The target was UPF0297 protein C7438_0584, from Bacillota.

Target sequence: MEPTDQTRTFSWGEGGEADLVRDILTDVYAALEEKGYDPVGQLVGYLLTGEPAYIPRHRQARNLIRKIPRDRLLEFLVRDYLTREVYPRLSPSAGTSSPDEGKGPSAPGERS

Starting minibinder sequence: SEEEEERWQMEAGNDAYNILKSAPSVEEKIRRLKELYNELVAKGGDPEARIKARSIKKFIDVLEQ

Backbone model:
Amino acid sequence: MEPTDQTRTFSWGEGGEADLVRDILTDVYAALEEKGYDPVGQLVGYLLTGEPAYIPRHRQARNLIRKIPRDRLLEFLVRDYLTREVYPRLSPSAGTSSPDEGKGPSAPGERS
Amino acid sequence: SEEEEERWQMEAGNDAYNILKSAPSVEEKIRRLKELYNELVAKGGDPEARIKARSIKKFIDVLEQ
Repeated sequence: MEPTDQTRTFSWGEGGEADLVRDILTDVYAALEEKGYDPVGQLVGYLLTGEPAYIPRHRQARNLIRKIPRDRLLEFLVRDYLTREVYPRLSPSAGTSSPDEGKGPSAPGERS
Repeated sequence: SEEEEERWQMEAGNDAYNILKSAPSVEEKIRRLKELYNELVAKGGDPEARIKARSIKKFIDVLEQ
């Protein structure tokens, strides 16, 4: 009865998918915290097994997480991490704020 | 009840995750999950144990594939 509503994502697979994932995971995370569970652990369990019961019904979190097909959620999370953390390391030189102008890593973030 | 079932399933998920975090290898994760599974199955008809065993079994199945 809970169909995946792909039409709500306006531009699935582009910027709209990121907003949808952010909104849903924000609400799911909050629900898990309010119930006293480790959000990472329960989400990992859901992603590994496909079992929605690892997400509580509290605040509609179970219904919310089911709006994104699990394979699409996994793909997005993998792509998001690779885009932000991996691809810059494969691009030209320092993809991080690594100034060689005399500020050490322990300094506040006044560089870049 | 449905609330009890949900709690048991979430507790089993938490227990499985703690094993996943603490065990140093896939082999050790599977071994510890199977120990937990066998302990739960040994309780027979206890509804909590049955639901948790089913939940733990899903993690074992995933890791063995």

All structures and binding outcomes described here were computed, and none was measured.

## Candidate 1: E2D and S55T

In the starting design, the first incumbent, binder E2 on helix 1 formed a salt bridge and a backbone hydrogen bond with target R57. Binder S55 on helix 3 lay against target Y54 and made a backbone hydrogen bond with it. With E2D and S55T applied, binding was predicted to weaken, and both were dropped. No reliable pose emerged. Aspartate's shorter reach or threonine's added branch could have been responsible.

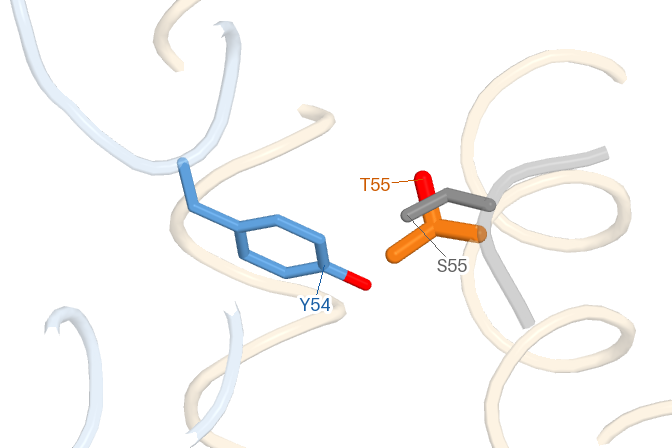
S55T beside target Y54, with the old side chain gray, the new one orange and target residues blue, as in all the close-ups. These views use one predicted model apiece and draw its polar contacts as dashes; the discussion ignores those that don't recur across predictions.

## Candidate 2: E2L and R7Y

These mutations replaced the binder's partner for target R57 and a helix 1 arginine that only grazed target Y37. The pair seemed to hurt predicted binding and was set aside. The model could not place the binder with confidence. Leucine cannot form a salt bridge and tyrosine adds a rigid ring, but their effects could not be separated.

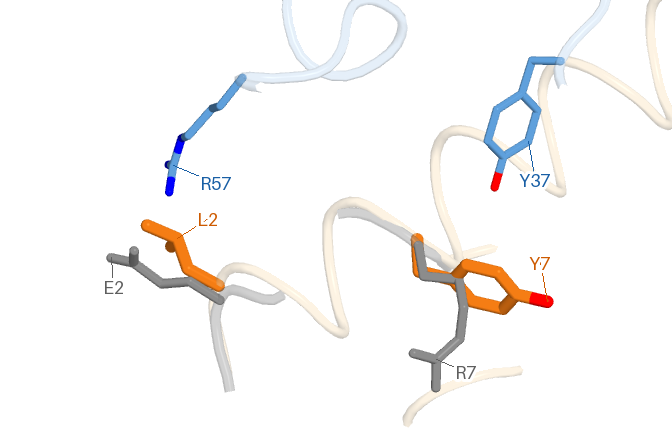
E2L and R7Y with target Y37 and R57.

## Candidate 3: Q9L

Binder Q9, on helix 1, rested against target A53. Compared with the incumbent, Q9L was predicted to be about equivalent and was not kept. Leucine still touched A53, while binder M10 lost its packing against target Q42 and binder S55 its packing against target Y54. A greasier side chain apparently had little to gain from so small a partner as alanine.

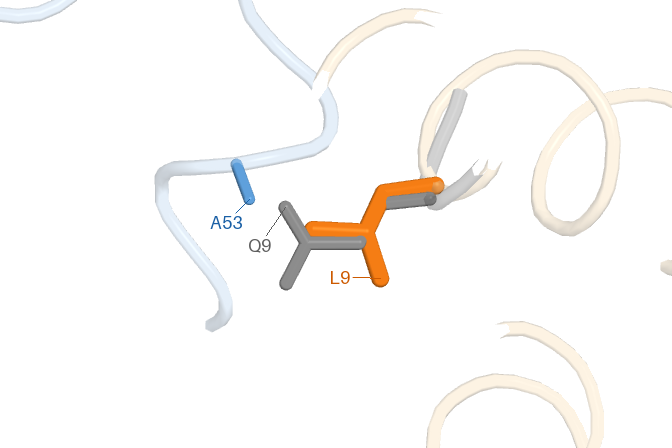
Q9L next to target A53.

## Candidate 4: M10T and Y17L

On the binder's first helix, M10 nestled among target Y37, Q42, Y54 and P56, and Y17 covered target G41 and V44. The candidate carrying M10T and Y17L was flagged as probably a far looser binder than the incumbent, and was rejected. It had no dependable pose. Both mutations shrank side chains that buried target surface, so either could have left a gap.

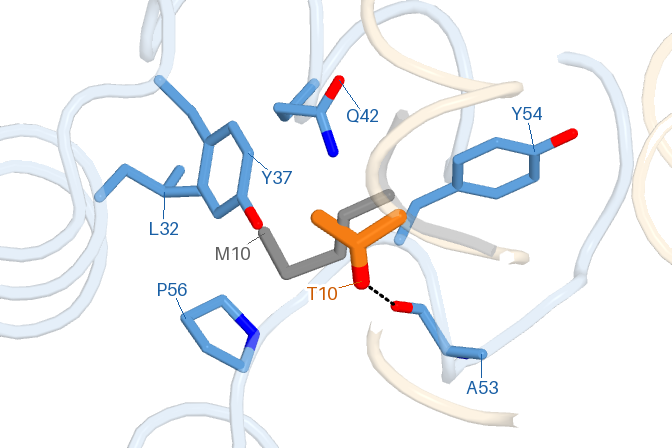
M10T among target L32, Y37, Q42, A53, Y54 and P56.

## Candidate 5: R7I and Y17L

Binder R7 had only brushed target Y37, whereas binder Y17 lay on the target helix at G41 and V44. Under R7I and Y17L, predicted affinity fell sharply, and the incumbent stayed. Again the pose was uncertain. Y17L was common to this candidate and the previous one, making it the natural suspect, though it was not tested alone. Glycine leaves a flat patch on a helix, which a ring may cover better than a branched leucine.

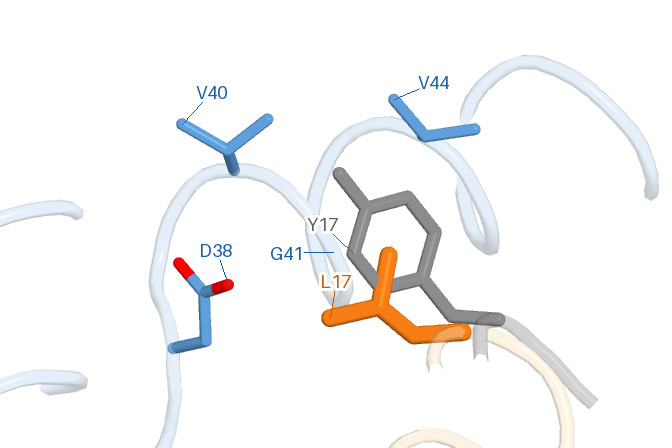
Y17L with target D38, V40, G41 and V44.

## Candidate 6: Y17F

This mutation removed only the hydroxyl from the binder ring lying on target G41 and V44. In the Y17F variant the modelled interaction was about as strong as before, and tyrosine was retained. Phenylalanine covered the same residues, although binder S55 no longer packed against target Y54. The ring, rather than its hydroxyl, seemed to do the work.

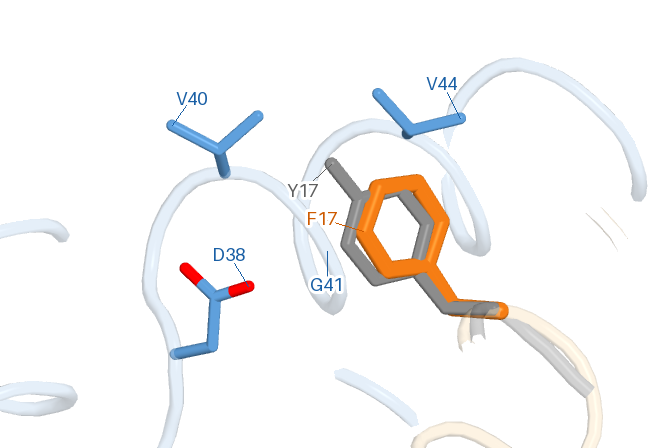
Y17F near target D38, V40, G41 and V44.

## Candidate 7: E2Q

Binder E2 held target R57, a loop residue, through a salt bridge and a backbone hydrogen bond. When E2Q was applied, binding was expected to persist almost unchanged, and the incumbent stood. Yet glutamine scarcely reached R57, and binder E6 also lost its salt bridge to that arginine. These ion pairs probably contributed little, as is common where water competes for charges. Loss of charge alone was therefore an unlikely explanation for candidate 2.

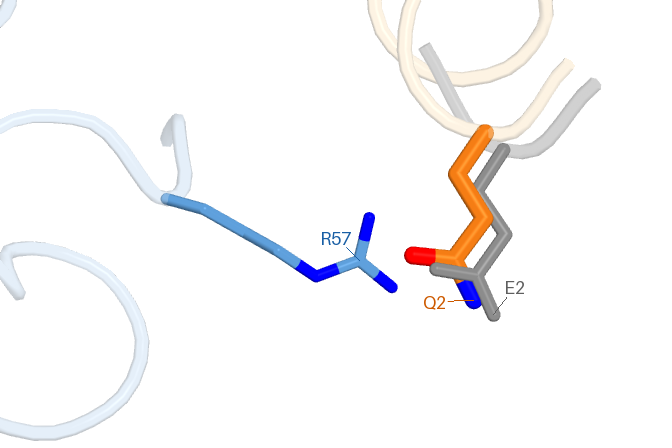
E2Q beside target R57.

## Candidate 8: E3K and Y17K

Binder E3, near the start of helix 1, had only marginal contact with target R57, while binder Y17 packed against target G41 and V44. Together, E3K and Y17K appeared to hurt predicted binding severely and were discarded. No trustworthy pose was found. A flexible, charged lysine would be a poor cover for the nonpolar patch, but the lysine at position 3 might also have repelled R57.

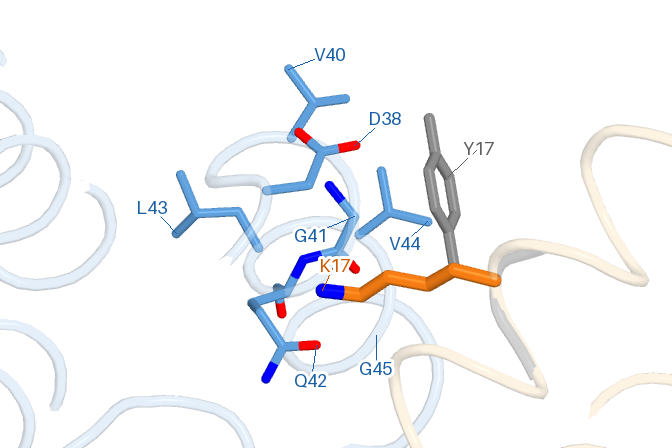
Y17K, laid onto the earlier design's pose, with target D38 and V40 through G45.

## Candidate 9: M10I

Binder M10 occupied the hollow formed by target Y37 and P56, both in loops, and the helical residues Q42 and Y54. Against the incumbent, M10I was predicted to bind better, and it became the new incumbent. Isoleucine touched the same residues, so the contacts alone did not explain the gain. A compact, less flexible side chain may have fitted more snugly or given up less freedom on binding.

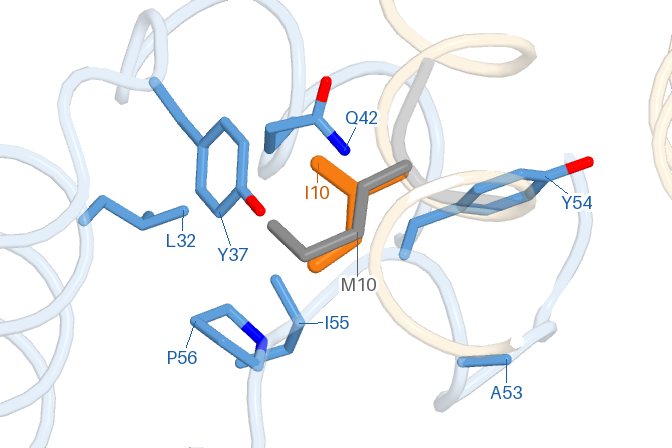
M10I surrounded by target residues including Y37, Q42, Y54 and P56.

## Candidate 10: V62M

In the M10I incumbent, binder V62, near the end of helix 3, sat against target T49. V62M was flagged as probably looser and was not adopted. Methionine packed against target L48 instead. The longer side chain may have overshot a spot suited to a small one, trading a close fit for a less useful contact.

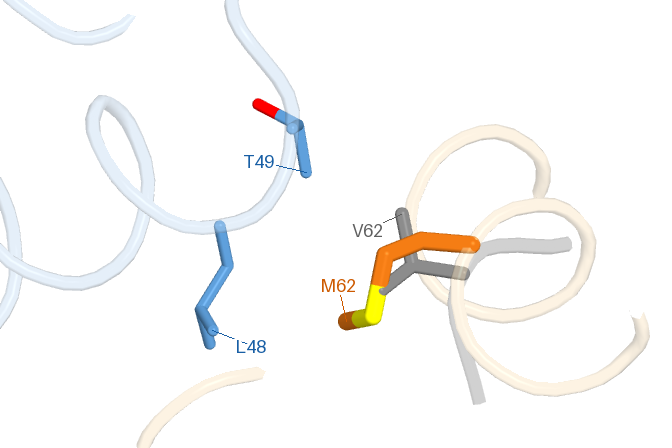
V62M with target L48 and T49.

## Candidate 11: G13A and N14K

On helix 1, binder G13 lay just within reach of target Q42 and Y54, and binder N14 made a backbone hydrogen bond with Q42. Under G13A and N14K, computed affinity dropped steeply, and neither was carried forward. The binder had no convincing pose. One mutation added a methyl close to the target and the other a long, charged side chain, and this candidate could not show which mattered.

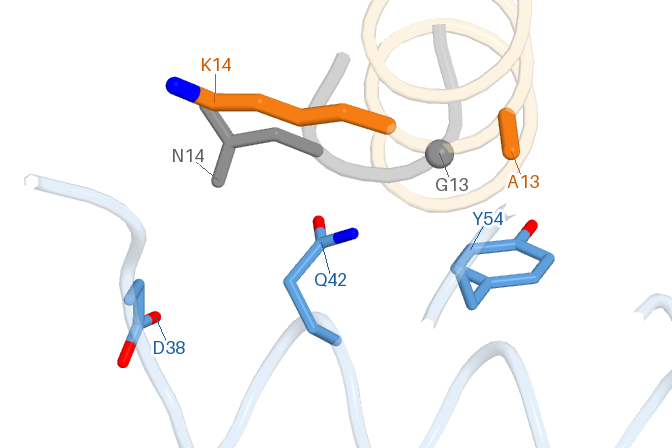
G13A and N14K near target D38, Q42 and Y54.

## Candidate 12: I10L and L20D

Binder I10 filled the hollow lined by target Y37, Q42, Y54 and P56, and binder L20, further along helix 1, skimmed target L48. In the variant with I10L and L20D, the predicted interaction was greatly weakened, so the incumbent remained. No pose was reliable. Leucine branches differently from isoleucine and may have fitted poorly. Aspartate could equally have done harm by putting charge beside L48 or unsettling the binder's own helices.

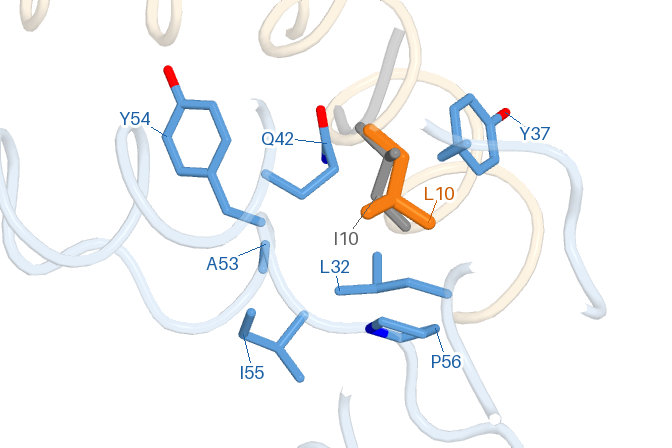
I10L with target residues including Y37, Q42, Y54 and P56.

## Candidate 13: E3S and I10K

In the incumbent, binder E3 formed a salt bridge with target K35, and binder I10 sat between target Y37, Q42, Y54 and P56. With E3S and I10K applied, binding was expected to weaken drastically, and both were abandoned. The pose could not be resolved. Burying lysine's charge in a largely nonpolar hollow was the likelier cost, although serine also gave up the pairing with K35.

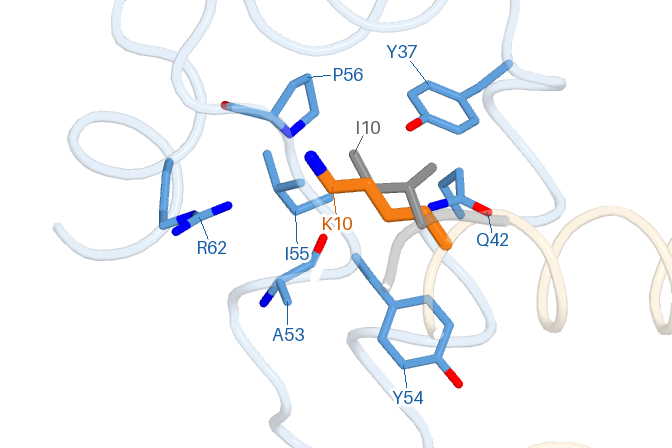
I10K among target residues including Y37, Q42, Y54, P56 and R62.

## Candidate 14: Y17F

Binder Y17, still on target G41 and V44, was mutated to phenylalanine again, now alongside I10. The mutation looked neutral for predicted binding and was not kept. The ring held the same contacts. Agreement between two backgrounds supported the view that the hydroxyl was dispensable.

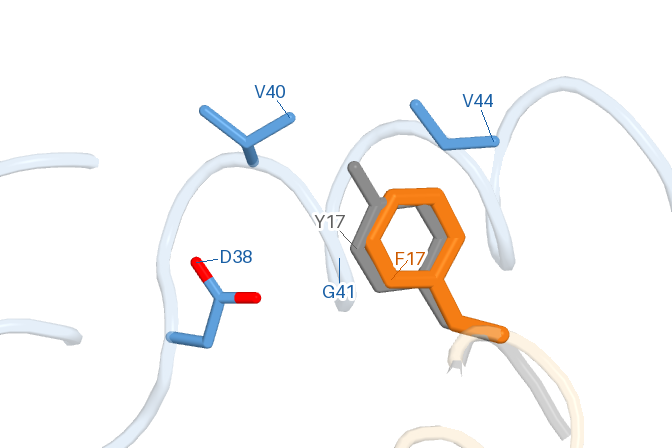
Y17F with target D38, V40, G41 and V44.

## Candidate 15: V62W

This mutation put the largest side chain where binder V62 met target T49. Relative to the incumbent, V62W was predicted to be far worse, and valine stayed. There was no credible pose to inspect. Together with V62M, the result suggested limited room here, since the penalty grew with the size of the replacement.

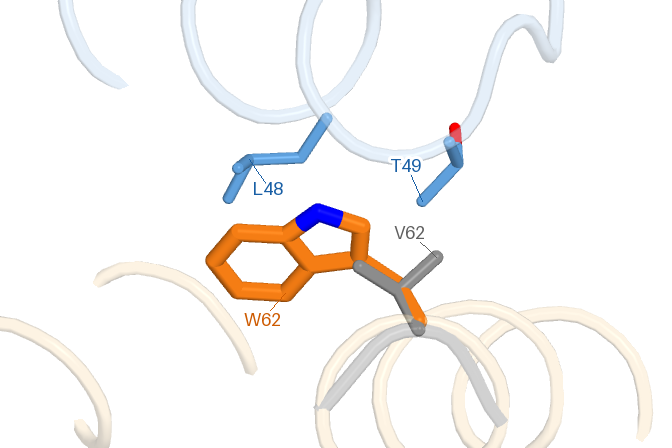
V62W, laid onto the earlier design's pose, beside target L48 and T49.

## Candidate 16: S55H

Binder S55 offered target Y54 a little packing and a backbone hydrogen bond. S55H was flagged as probably far tighter than the incumbent and replaced it, with I10 carried along. Histidine packed against both target E51 and Y54 and hydrogen-bonded to Y54, while binder K58 lost its packing against target T49. The imidazole ring likely suited this partly polar site by covering more surface while still offering a hydrogen bond. The threonine in candidate 1 could not have offered the same reach.

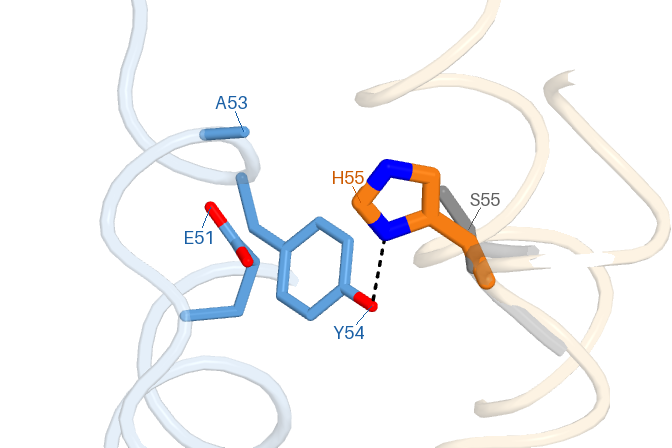
S55H with target E51, A53 and Y54.

## Candidate 17: I10V

In the new incumbent, binder I10 packed against target Y37, Q42, Y54 and P56 and made a backbone hydrogen bond with Q42. Under I10V, predicted affinity moved far downward, and isoleucine was retained. Valine still touched Y37 and Y54 but lost Q42 and P56. Being just one carbon smaller, it apparently left the hollow underfilled. Branching near the backbone, which both residues have, could not by itself explain isoleucine's advantage.

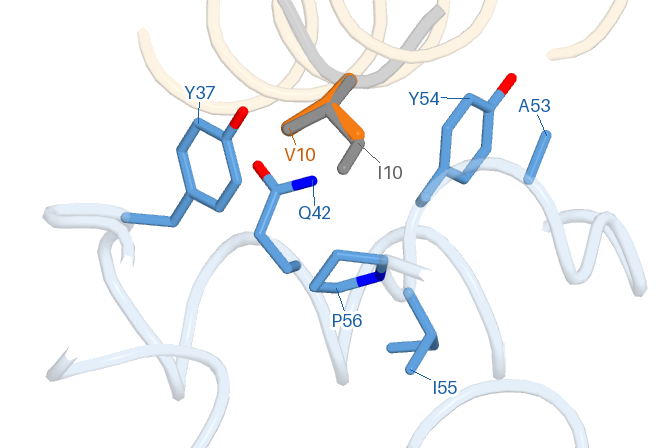
I10V with target residues including Y37, Q42, Y54 and P56.

## Candidate 18: Q9N and G13A

Binder Q9 leaned on target A53, and binder G13 made only glancing contact with target Q42 and Y54. In the variant with Q9N and G13A, the modelled interaction was strengthened, and both mutations were kept. Asparagine stayed on A53 and alanine now packed against Y54, while binder K58 lost its packing against target E51 but retained a salt bridge to it. The methyl may have filled a small gap and steadied the helix, although neither mutation was tested alone. Alanine's acceptability here pointed to N14K as the likelier problem in candidate 11.

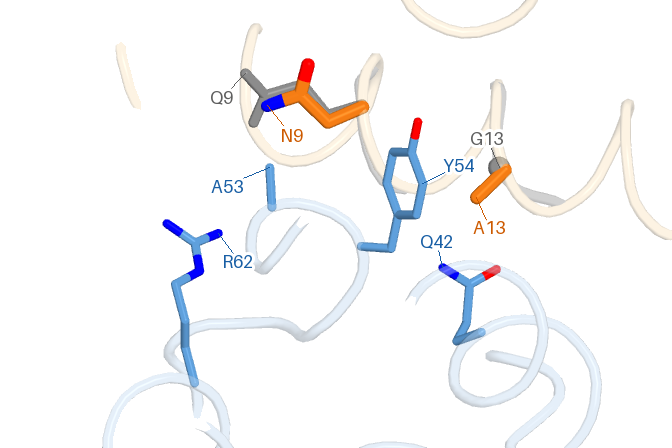
Q9N and G13A with target Q42, A53, Y54 and R62.

## The final design and what the target favored

Candidate 18 was the best design overall. It carried Q9N, M10I, G13A and S55H, had a confidently modelled interface, and was predicted to bind far better than the starting design.

Final sequence: SEEEEERWNIEAANDAYNILKSAPSVEEKIRRLKELYNELVAKGGDPEARIKARHIKKFIDVLEQ

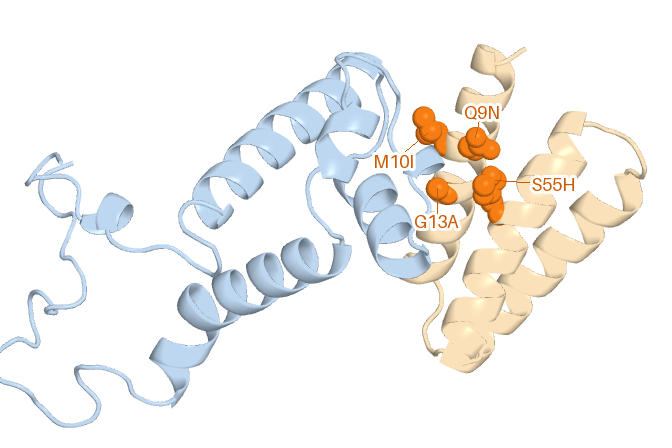
The whole final complex, with the target pale blue, the binder pale orange and the side chains that differ from the start as orange spheres.

The predictions favored a binder that closely surrounded target Y54, which was contacted by binder I10, A13, H55 and F59. Position 10 needed a nonpolar side chain that filled the hollow between target Y37, Q42, Y54 and P56, and isoleucine served better than methionine or valine. Position 55 favored histidine, a ring able both to pack and to hydrogen-bond. Position 17 did equally well with tyrosine or phenylalanine over target G41 and V44. Small side chains suited position 62, with valine against target T49, and apparently position 13, with alanine.

Binder position 9 and the charge at position 2 seemed more forgiving. Binder F59 on target G45, T49 and Y54, and the salt bridges from binder E6 to target R57 and R62 and from binder K58 to target E51, were part of the final interface, but those binder residues were never mutated.

The predictions argued most clearly against shrinking position 10 to valine or enlarging position 62. With less certainty, because these mutations came in pairs, they also disfavored losing the ring at position 17, placing threonine or leucine at 10, and introducing charge at 10, 14 or 20.